# A minibinder on liver-type fatty acid-binding protein

The binder covers a surface of liver-type fatty acid-binding protein formed by short helices and the neighboring strands and loops, where nonpolar side chains lie among polar and charged ones. All structures and binding effects described here come from computation, not experiment.

Target sequence: MSYTGKYEVETQENYDAFLKTIGIPDETIEKGRNFKLVTEVVQNGNDFTWNQIYPGHTVTNKFTIGQESEMETVSGKKFKTTVRLENGKLVVNFENYQHTTEIVDGKLVETSVAGGVTLKKTSKRLA

Starting binder sequence: GDFELLKRTDDGTYLVRYDGHVFVISKNGDRYSVSYADEDYAPSTINEEELSPSEEAFALLYSLAENAEDDEELYETLKEIARLYLKVNQ

In silico complex, binder last:
Amino acid sequence: MSYTGKYEVETQENYDAFLKTIGIPDETIEKGRNFKLVTEVVQNGNDFTWNQIYPGHTVTNKFTIGQESEMETVSGKKFKTTVRLENGKLVVNFENYQHTTEIVDGKLVETSVAGGVTLKKTSKRLA
Amino acid sequence: GDFELLKRTDDGTYLVRYDGHVFVISKNGDRYSVSYADEDYAPSTINEEELSPSEEAFALLYSLAENAEDDEELYETLKEIARLYLKVNQ
Repeated sequence: MSYTGKYEVETQENYDAFLKTIGIPDETIEKGRNFKLVTEVVQNGNDFTWNQIYPGHTVTNKFTIGQESEMETVSGKKFKTTVRLENGKLVVNFENYQHTTEIVDGKLVETSVAGGVTLKKTSKRLA
Repeated sequence: GDFELLKRTDDGTYLVRYDGHVFVISKNGDRYSVSYADEDYAPSTINEEELSPSEEAFALLYSLAENAEDDEELYETLKEIARLYLKVNQ
């Protein structure tokens, strides 16, 4: 299965609750919850280029499945992690944080678990 | 107050004070950034549980800054960026 594609978020389950765990005011969440994330993925074998494209802010990460890679967060924080491919899912685990990504019916489905809350983003494939 | 715009440059850089700290918030190309104005200040550690929610929050706030309709909305957003950065970097 190839992840190569361009995806636009269409639903974000538990978005408000996820942001409230870090104290973002309800008014701020309401103003911005409908901004669209576009994710652009180029996969070549086990090598990935992963672009997160927000209004005015783009973050690019490159990683290879099973190899430790340096990643950069939206805020510019750097960390090292190993992305694994498990049952077709891309999986990142830390002690208190899990992220998975998979293709379900042609859509990119991303799940982040932190602070007792699960954020689930479903992104449709563009064109 | 607890928030003050100290300087705004033509190249998209804002120097702001919040809660006794001074921050540099800027946009260069397709990237926003925020940091303490004093580069030697190195506050303590980030909780992994907060990493993903804080990154989602930065994404939200940067998008709000990009789409602010006027200076009042922009400056409120800059305040929230500084507040979040202080929270996660103490």

Each round makes one or more swaps in the binder and compares the result with the current lead, initially the starting design.

## The binder's strand 3 and helices

What does p.Lys27Ser do?

Computed binding stays about level, and the lead is unchanged. Lys27, on binder strand 3, rests against the target's Gly56, whereas the shorter serine finds no lasting partner. Binder Ala59 also loses touch with target Val74. Neither contact seems essential here.

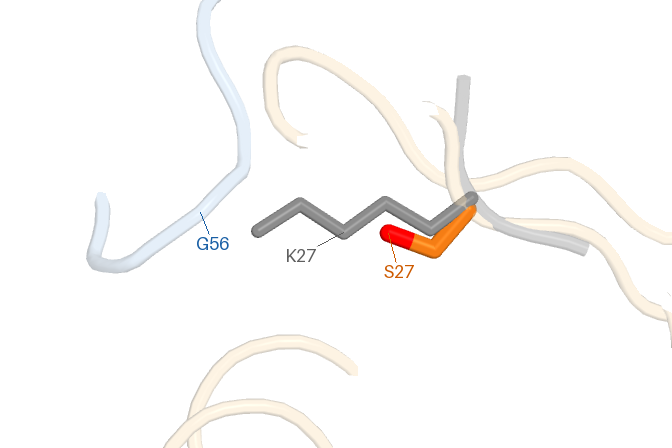
The swap p.Lys27Ser beside target Gly56, with the old side chain gray, the new one orange and target residues blue. Dashes in these pictures mark polar contacts in a single prediction; only those that persist from model to model count as bonds in the text.

How does p.Ala59Ser + p.Glu66Gln + p.Glu80Arg fare?

The variant is a far poorer predicted binder and is dropped. In the lead's helix 1, Ala59 sits against target Tyr54 and Val74, and Glu66 against target Pro55 and Gly56. Glu80, in helix 2, only grazes target Pro25. The variant cannot be placed reliably on the target. A hydroxyl may be unwelcome in Ala59's largely nonpolar niche, but any of the swaps could be responsible.

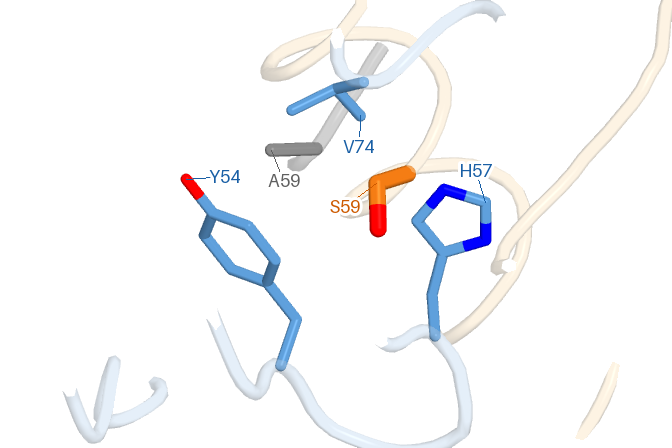
The swap p.Ala59Ser, overlaid on the earlier design's pose, with target Tyr54, His57 and Val74.

What about p.Glu49Ser + p.Ser54Ile + p.Asn67Met?

Computed binding goes down sharply, so the starting design stays. Along binder helix 1, Glu49 touches target Asn96, Ser54 brushes target Ile22, and Asn67 lies against target Phe35. Larger nonpolar side chains might seem to suit those last partners, yet no dependable binding arrangement emerges. The contacts do not explain why.

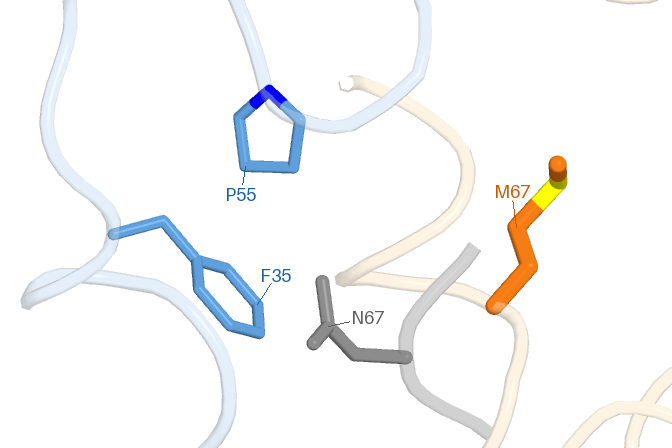
The swap p.Asn67Met, overlaid on the earlier design's pose, near target Phe35 and Pro55.

## The target's aromatic patch and His57

What follows from p.Ser52Gly?

This swap is predicted to strengthen binding, and the variant becomes the current lead. Ser52, in binder helix 1, presses against target Phe18 and Tyr97, which glycine hardly reaches. Farther away, binder Arg31 gains contact with target Val59 and a hydrogen bond to the backbone of target Val74. Binder Lys27 trades its packing against target Gly56 for a hydrogen bond to that residue's backbone, while binder Tyr32 loses its Gly56 contact and a backbone hydrogen bond to target His57. Removing a polar side chain beside the aromatic rings may let the whole binder settle more comfortably.

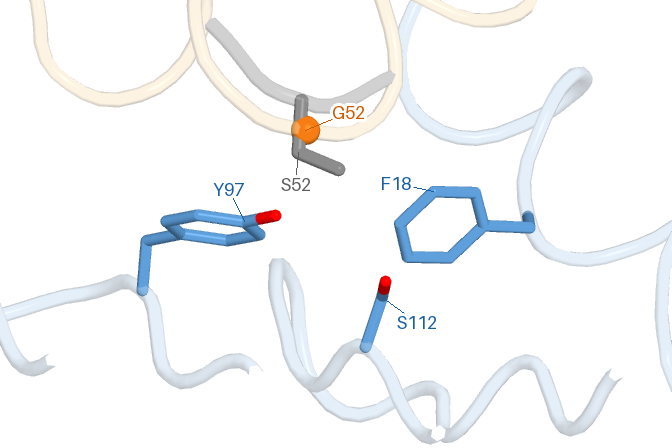
The swap p.Ser52Gly with target Phe18, Tyr97 and Ser112.

How does the complex respond to p.Tyr62Asn?

The swap is predicted to destabilize it and is not kept. Tyr62, in binder helix 1, spans target His57, Val74 and Ser75, but asparagine reaches only His57. Binder Arg31, Tyr32 and Tyr85 also lose their packing against target Val59, His57 and Lys77, respectively. A small amide probably cannot fill the space that the ring covers.

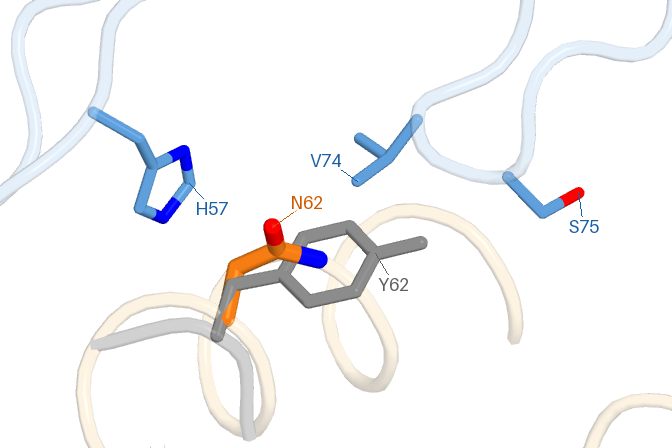
The swap p.Tyr62Asn with target His57, Val74 and Ser75.

Where does p.Lys27Leu + p.Tyr32Leu + p.Ser63Tyr leave the design?

Computed binding goes down steeply, and the lead holds. Binder position 27 loses its hydrogen bond to target Gly56, and position 32, on strand 4, shifts from target His57 to Val74. In helix 1, Tyr63 still touches target Phe35 and Pro55 but lacks serine's hydrogen bonds to His57 and the Pro55 backbone. Binder Asp30 also loses its backbone pairing with target Thr58. Despite some new helix 1 contacts, the loss of polar links may be decisive, though no single swap can be blamed.

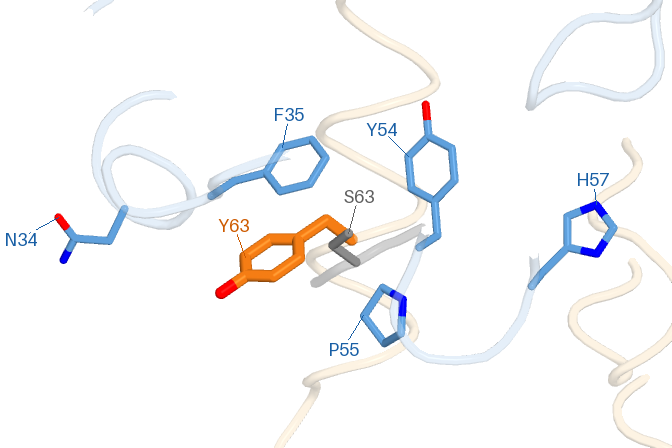
The swap p.Ser63Tyr among target Asn34, Phe35, Tyr54, Pro55 and His57.

What comes of p.Glu49Ser + p.Glu50Leu + p.Tyr62Phe?

The result is a better predicted binder, and all three helix 1 swaps carry forward. Glu49 has no stable partner in the outgoing lead, whereas Ser49 forms a backbone-to-backbone hydrogen bond with target Glu95. Leu50 gives up glutamate's salt bridge to target Lys77 and just brushes target Ile22. Phe62 keeps tyrosine's contacts with target His57, Val74 and Ser75, suggesting that the ring matters more than the hydroxyl. Removing negative charge near Glu95 may help, but the credit cannot be divided. Ser49 also appeared in an earlier, much poorer combination, so a group's result need not describe each member.

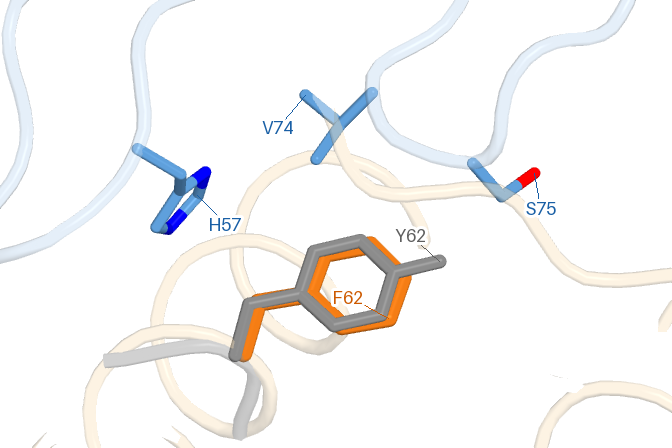
The swap p.Tyr62Phe with target His57, Val74 and Ser75.

## Along the binder's helix 1 and strand 4

What is the effect of p.Leu60Lys?

It is predicted to weaken binding severely and is set aside. Leu60, in the middle of binder helix 1, nestles against target Thr28 and Phe35. With lysine, the model finds no convincing complex. The likely reason is the cost of burying a charge in nonpolar surroundings.

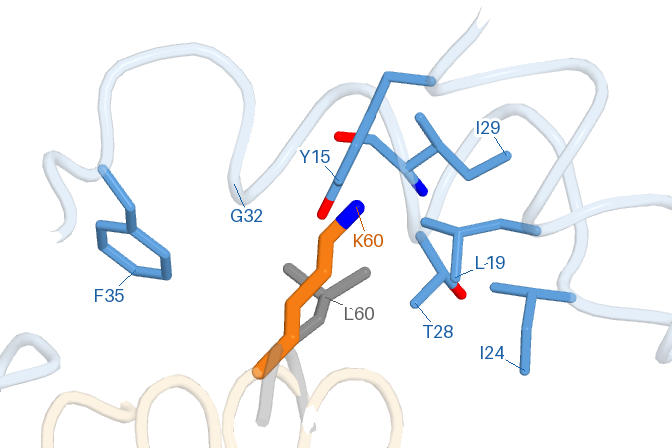
The swap p.Leu60Lys, overlaid on the earlier design's pose, among target Tyr15, Leu19, Ile24, Thr28, Ile29, Gly32 and Phe35.

Does p.Arg31Lys change the picture?

Computed binding hardly moves, and the lead keeps arginine. On binder strand 4, either residue lies against target Val59, forms a salt bridge with target Glu72, and hydrogen-bonds to the backbone of target Thr73 and Val74. A long, positive side chain appears sufficient.

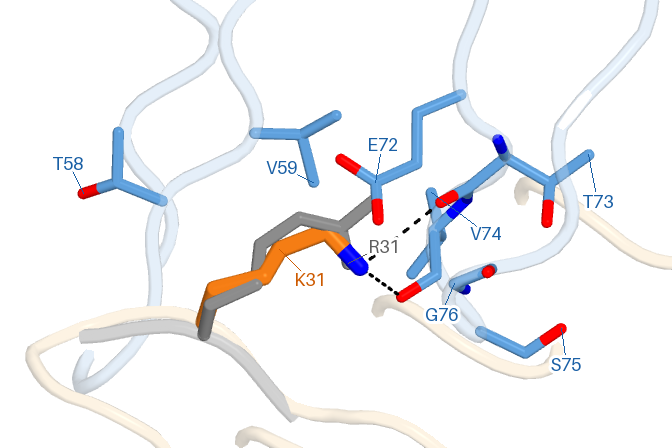
The swap p.Arg31Lys near target Val59, Glu72, Thr73 and Val74.

And p.Glu55Asn + p.Asn67Tyr + p.Glu80Leu?

The variant is about as good a predicted binder as the lead, which stays. In binder helix 1, Asn55 keeps glutamate's hydrogen bond to the target's Val74 backbone but no longer touches target Thr73. Tyr67 lies against target Pro55 and Gly56, where asparagine only skimmed Phe35 and Pro55. In helix 2, Leu80 exchanges a hydrogen bond to target Thr28 for added contact with target Pro25. These changes may be individually minor or may cancel out.

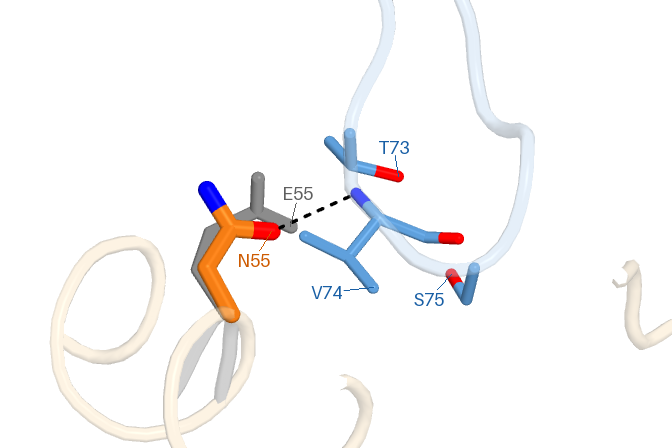
The swap p.Glu55Asn with target Thr73, Val74 and Ser75.

What happens with p.Arg31Lys + p.Glu55Leu + p.Leu60Lys?

The combination is predicted to diminish binding greatly and is discarded. No reliable arrangement is found, so new contacts cannot be read. Binder Lys31 was tolerated alone, while Lys60 alone caused a large predicted loss and could account for this one. Leucine at binder position 55 cannot make a side-chain hydrogen bond to target Val74, but its own effect is unknown.

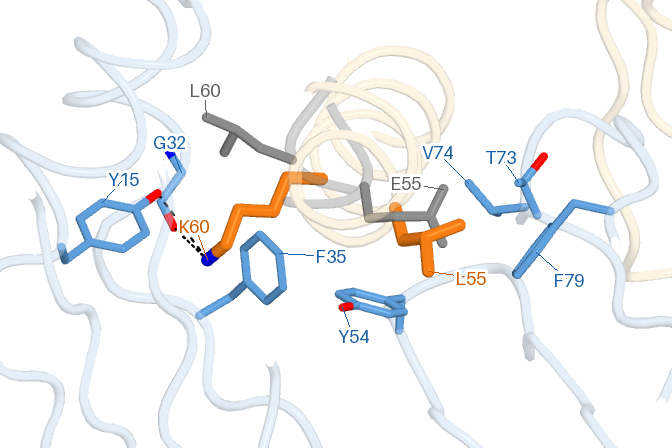
The swaps p.Leu60Lys and p.Glu55Leu with target Tyr15, Gly32, Phe35, Tyr54, Thr73, Val74 and Phe79.

## The target's helices and nearby loops

What does p.Glu80Leu do by itself?

Computed binding is essentially unchanged, and the swap is not adopted. Glu80, in binder helix 2, touches and hydrogen-bonds to target Thr28, while leucine rests against target Pro25 and Thr28. The extra nonpolar contact may roughly repay the lost bond.

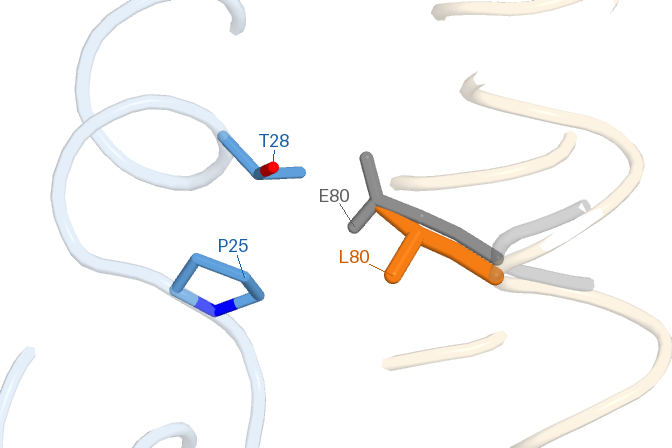
The swap p.Glu80Leu beside target Pro25 and Thr28.

How does p.Leu51Phe + p.Glu56Lys + p.Leu60Ala compare?

It is predicted to destabilize the complex heavily, so the lead remains. In the lead's helix 1, Leu51 fits against target Phe79, Phe94 and Tyr97. Glu56 touches target Phe18 and Leu119 and forms a salt bridge with target Lys121, while Leu60 meets target Thr28 and Phe35. The variant yields no trustworthy placement. Crowding at 51, charge repulsion at 56 and a cavity at 60 are all plausible, but cannot be separated.

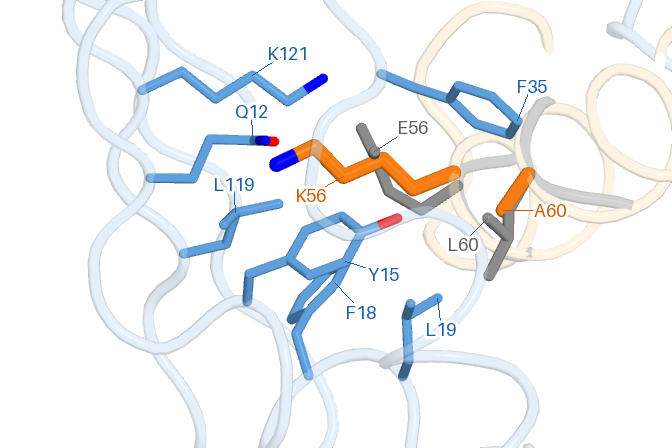
The swaps p.Glu56Lys and p.Leu60Ala, overlaid on the earlier design's pose, near target Phe18, Leu19, Phe35, Leu119 and Lys121.

What results from p.Val34Leu + p.Pro53Tyr + p.Ser63Tyr?

Computed binding goes down, and the swaps are left behind. Leu34, on binder strand 4, keeps the backbone pairing with target Ser75 and adds packing there. In helix 1, Tyr53 retains proline's contacts with target Phe18, Ile22 and Ala114, adding Thr21 and a hydrogen bond to the Ala114 backbone. Tyr63 reaches target Gly32 but again forfeits serine's hydrogen bonds to target Pro55 and His57. Binder Ala59 loses its backbone bond to His57 too, although binder Arg31 gains a bond to that residue. Added bulk may disturb the fit, though the responsible swap is uncertain.

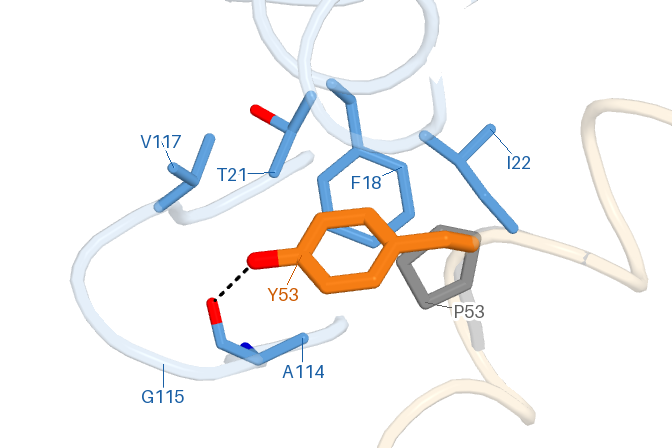
The swap p.Pro53Tyr near target Phe18, Thr21, Ile22 and Ala114.

Does p.Ser33Thr make a difference?

The swap is predicted to leave binding much as it is, and serine stays. On binder strand 4, Ser33 lightly touches target Ser75, and threonine grazes both Ser75 and Gly76. Such glancing contact probably gives an added methyl group little to do.

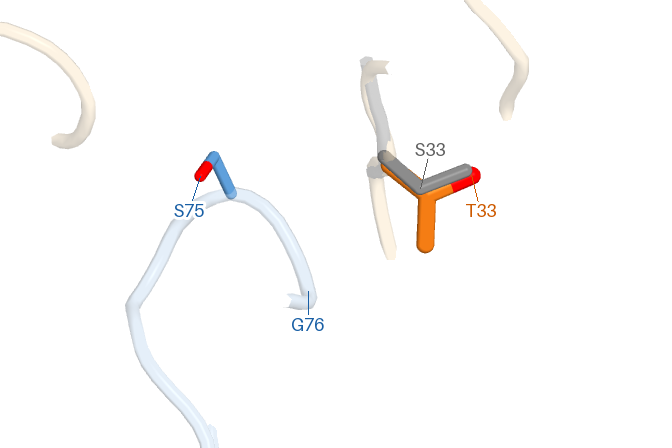
The swap p.Ser33Thr with target Ser75 and Gly76.

What about p.Ser49Gln + p.Ser63Ile + p.Leu64Phe?

This is a much poorer predicted binder, and it is not retained. In the lead's helix 1, Ser49 pairs with the target's Glu95 backbone, Ser63 hydrogen-bonds to target Pro55 and His57, and Leu64 lies against target Lys31 and Phe35. The variant has no dependable position on the target. Isoleucine lacks serine's hydroxyl, and every swap adds bulk, so lost bonds and crowding are both possible causes.

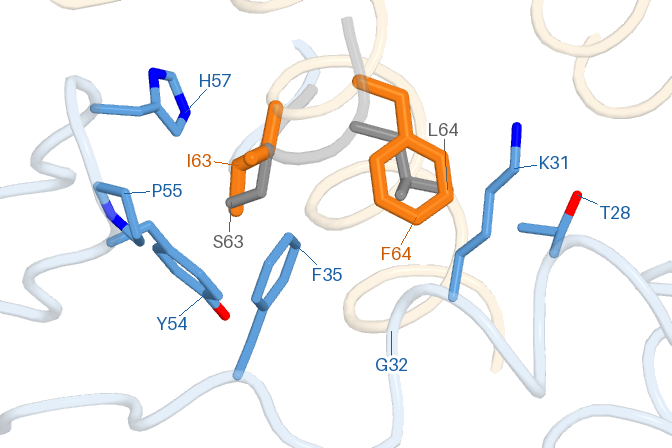
The swaps p.Leu64Phe and p.Ser63Ile near target Lys31, Gly32, Phe35, Pro55 and His57.

## The whole interface

The best design carries p.Glu49Ser + p.Glu50Leu + p.Ser52Gly + p.Tyr62Phe. It is a far better predicted binder than the start, and its interface is modelled with confidence.

Final binder sequence: GDFELLKRTDDGTYLVRYDGHVFVISKNGDRYSVSYADEDYAPSTINESLLGPSEEAFALLFSLAENAEDDEELYETLKEIARLYLKVNQ

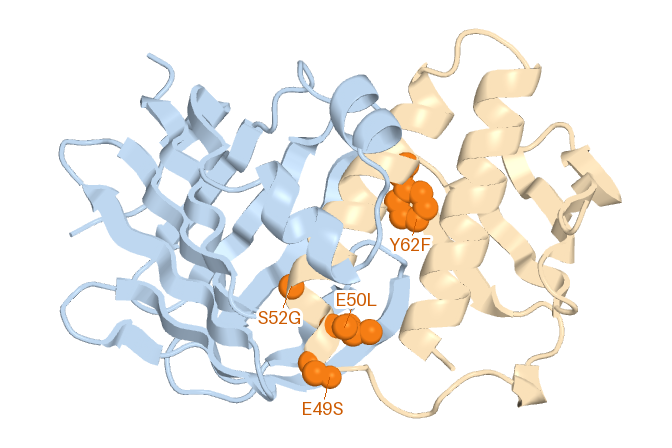
The final complex, with the target pale blue, the binder pale orange and side chains that differ from the start as orange spheres.

What does this target want from a binder?

The predictions favor a closely fitting helix 1. Single swaps support leucine at binder position 60 against target Thr28 and Phe35, an aromatic ring at 62 across target His57, Val74 and Ser75, and glycine at 52 beside target Phe18 and Tyr97. Binder position 31 suits arginine or lysine facing target Glu72. Ser49 and Leu50 are favored only as part of a group with Phe62.

Contacts and combined swaps suggest, less firmly, keeping binder Leu51 and Pro53 against the target's nonpolar patches, Ala59 beside target Tyr54, and Glu56 opposite target Lys121. A small hydrogen-bonding residue appears suited to binder position 63, since every variant with a bulkier one is a poorer predicted binder, although that change is never tested alone. The modelled interface also uses backbone pairing from binder Asp30 and Val34 to target Thr58 and Ser75.

Binder positions 27, 33 and 80 tolerate the single swaps tried. The predictions argue most clearly against a positive charge at 60 and a small polar side chain at 62, and they caution against adding bulk simply to make more contacts.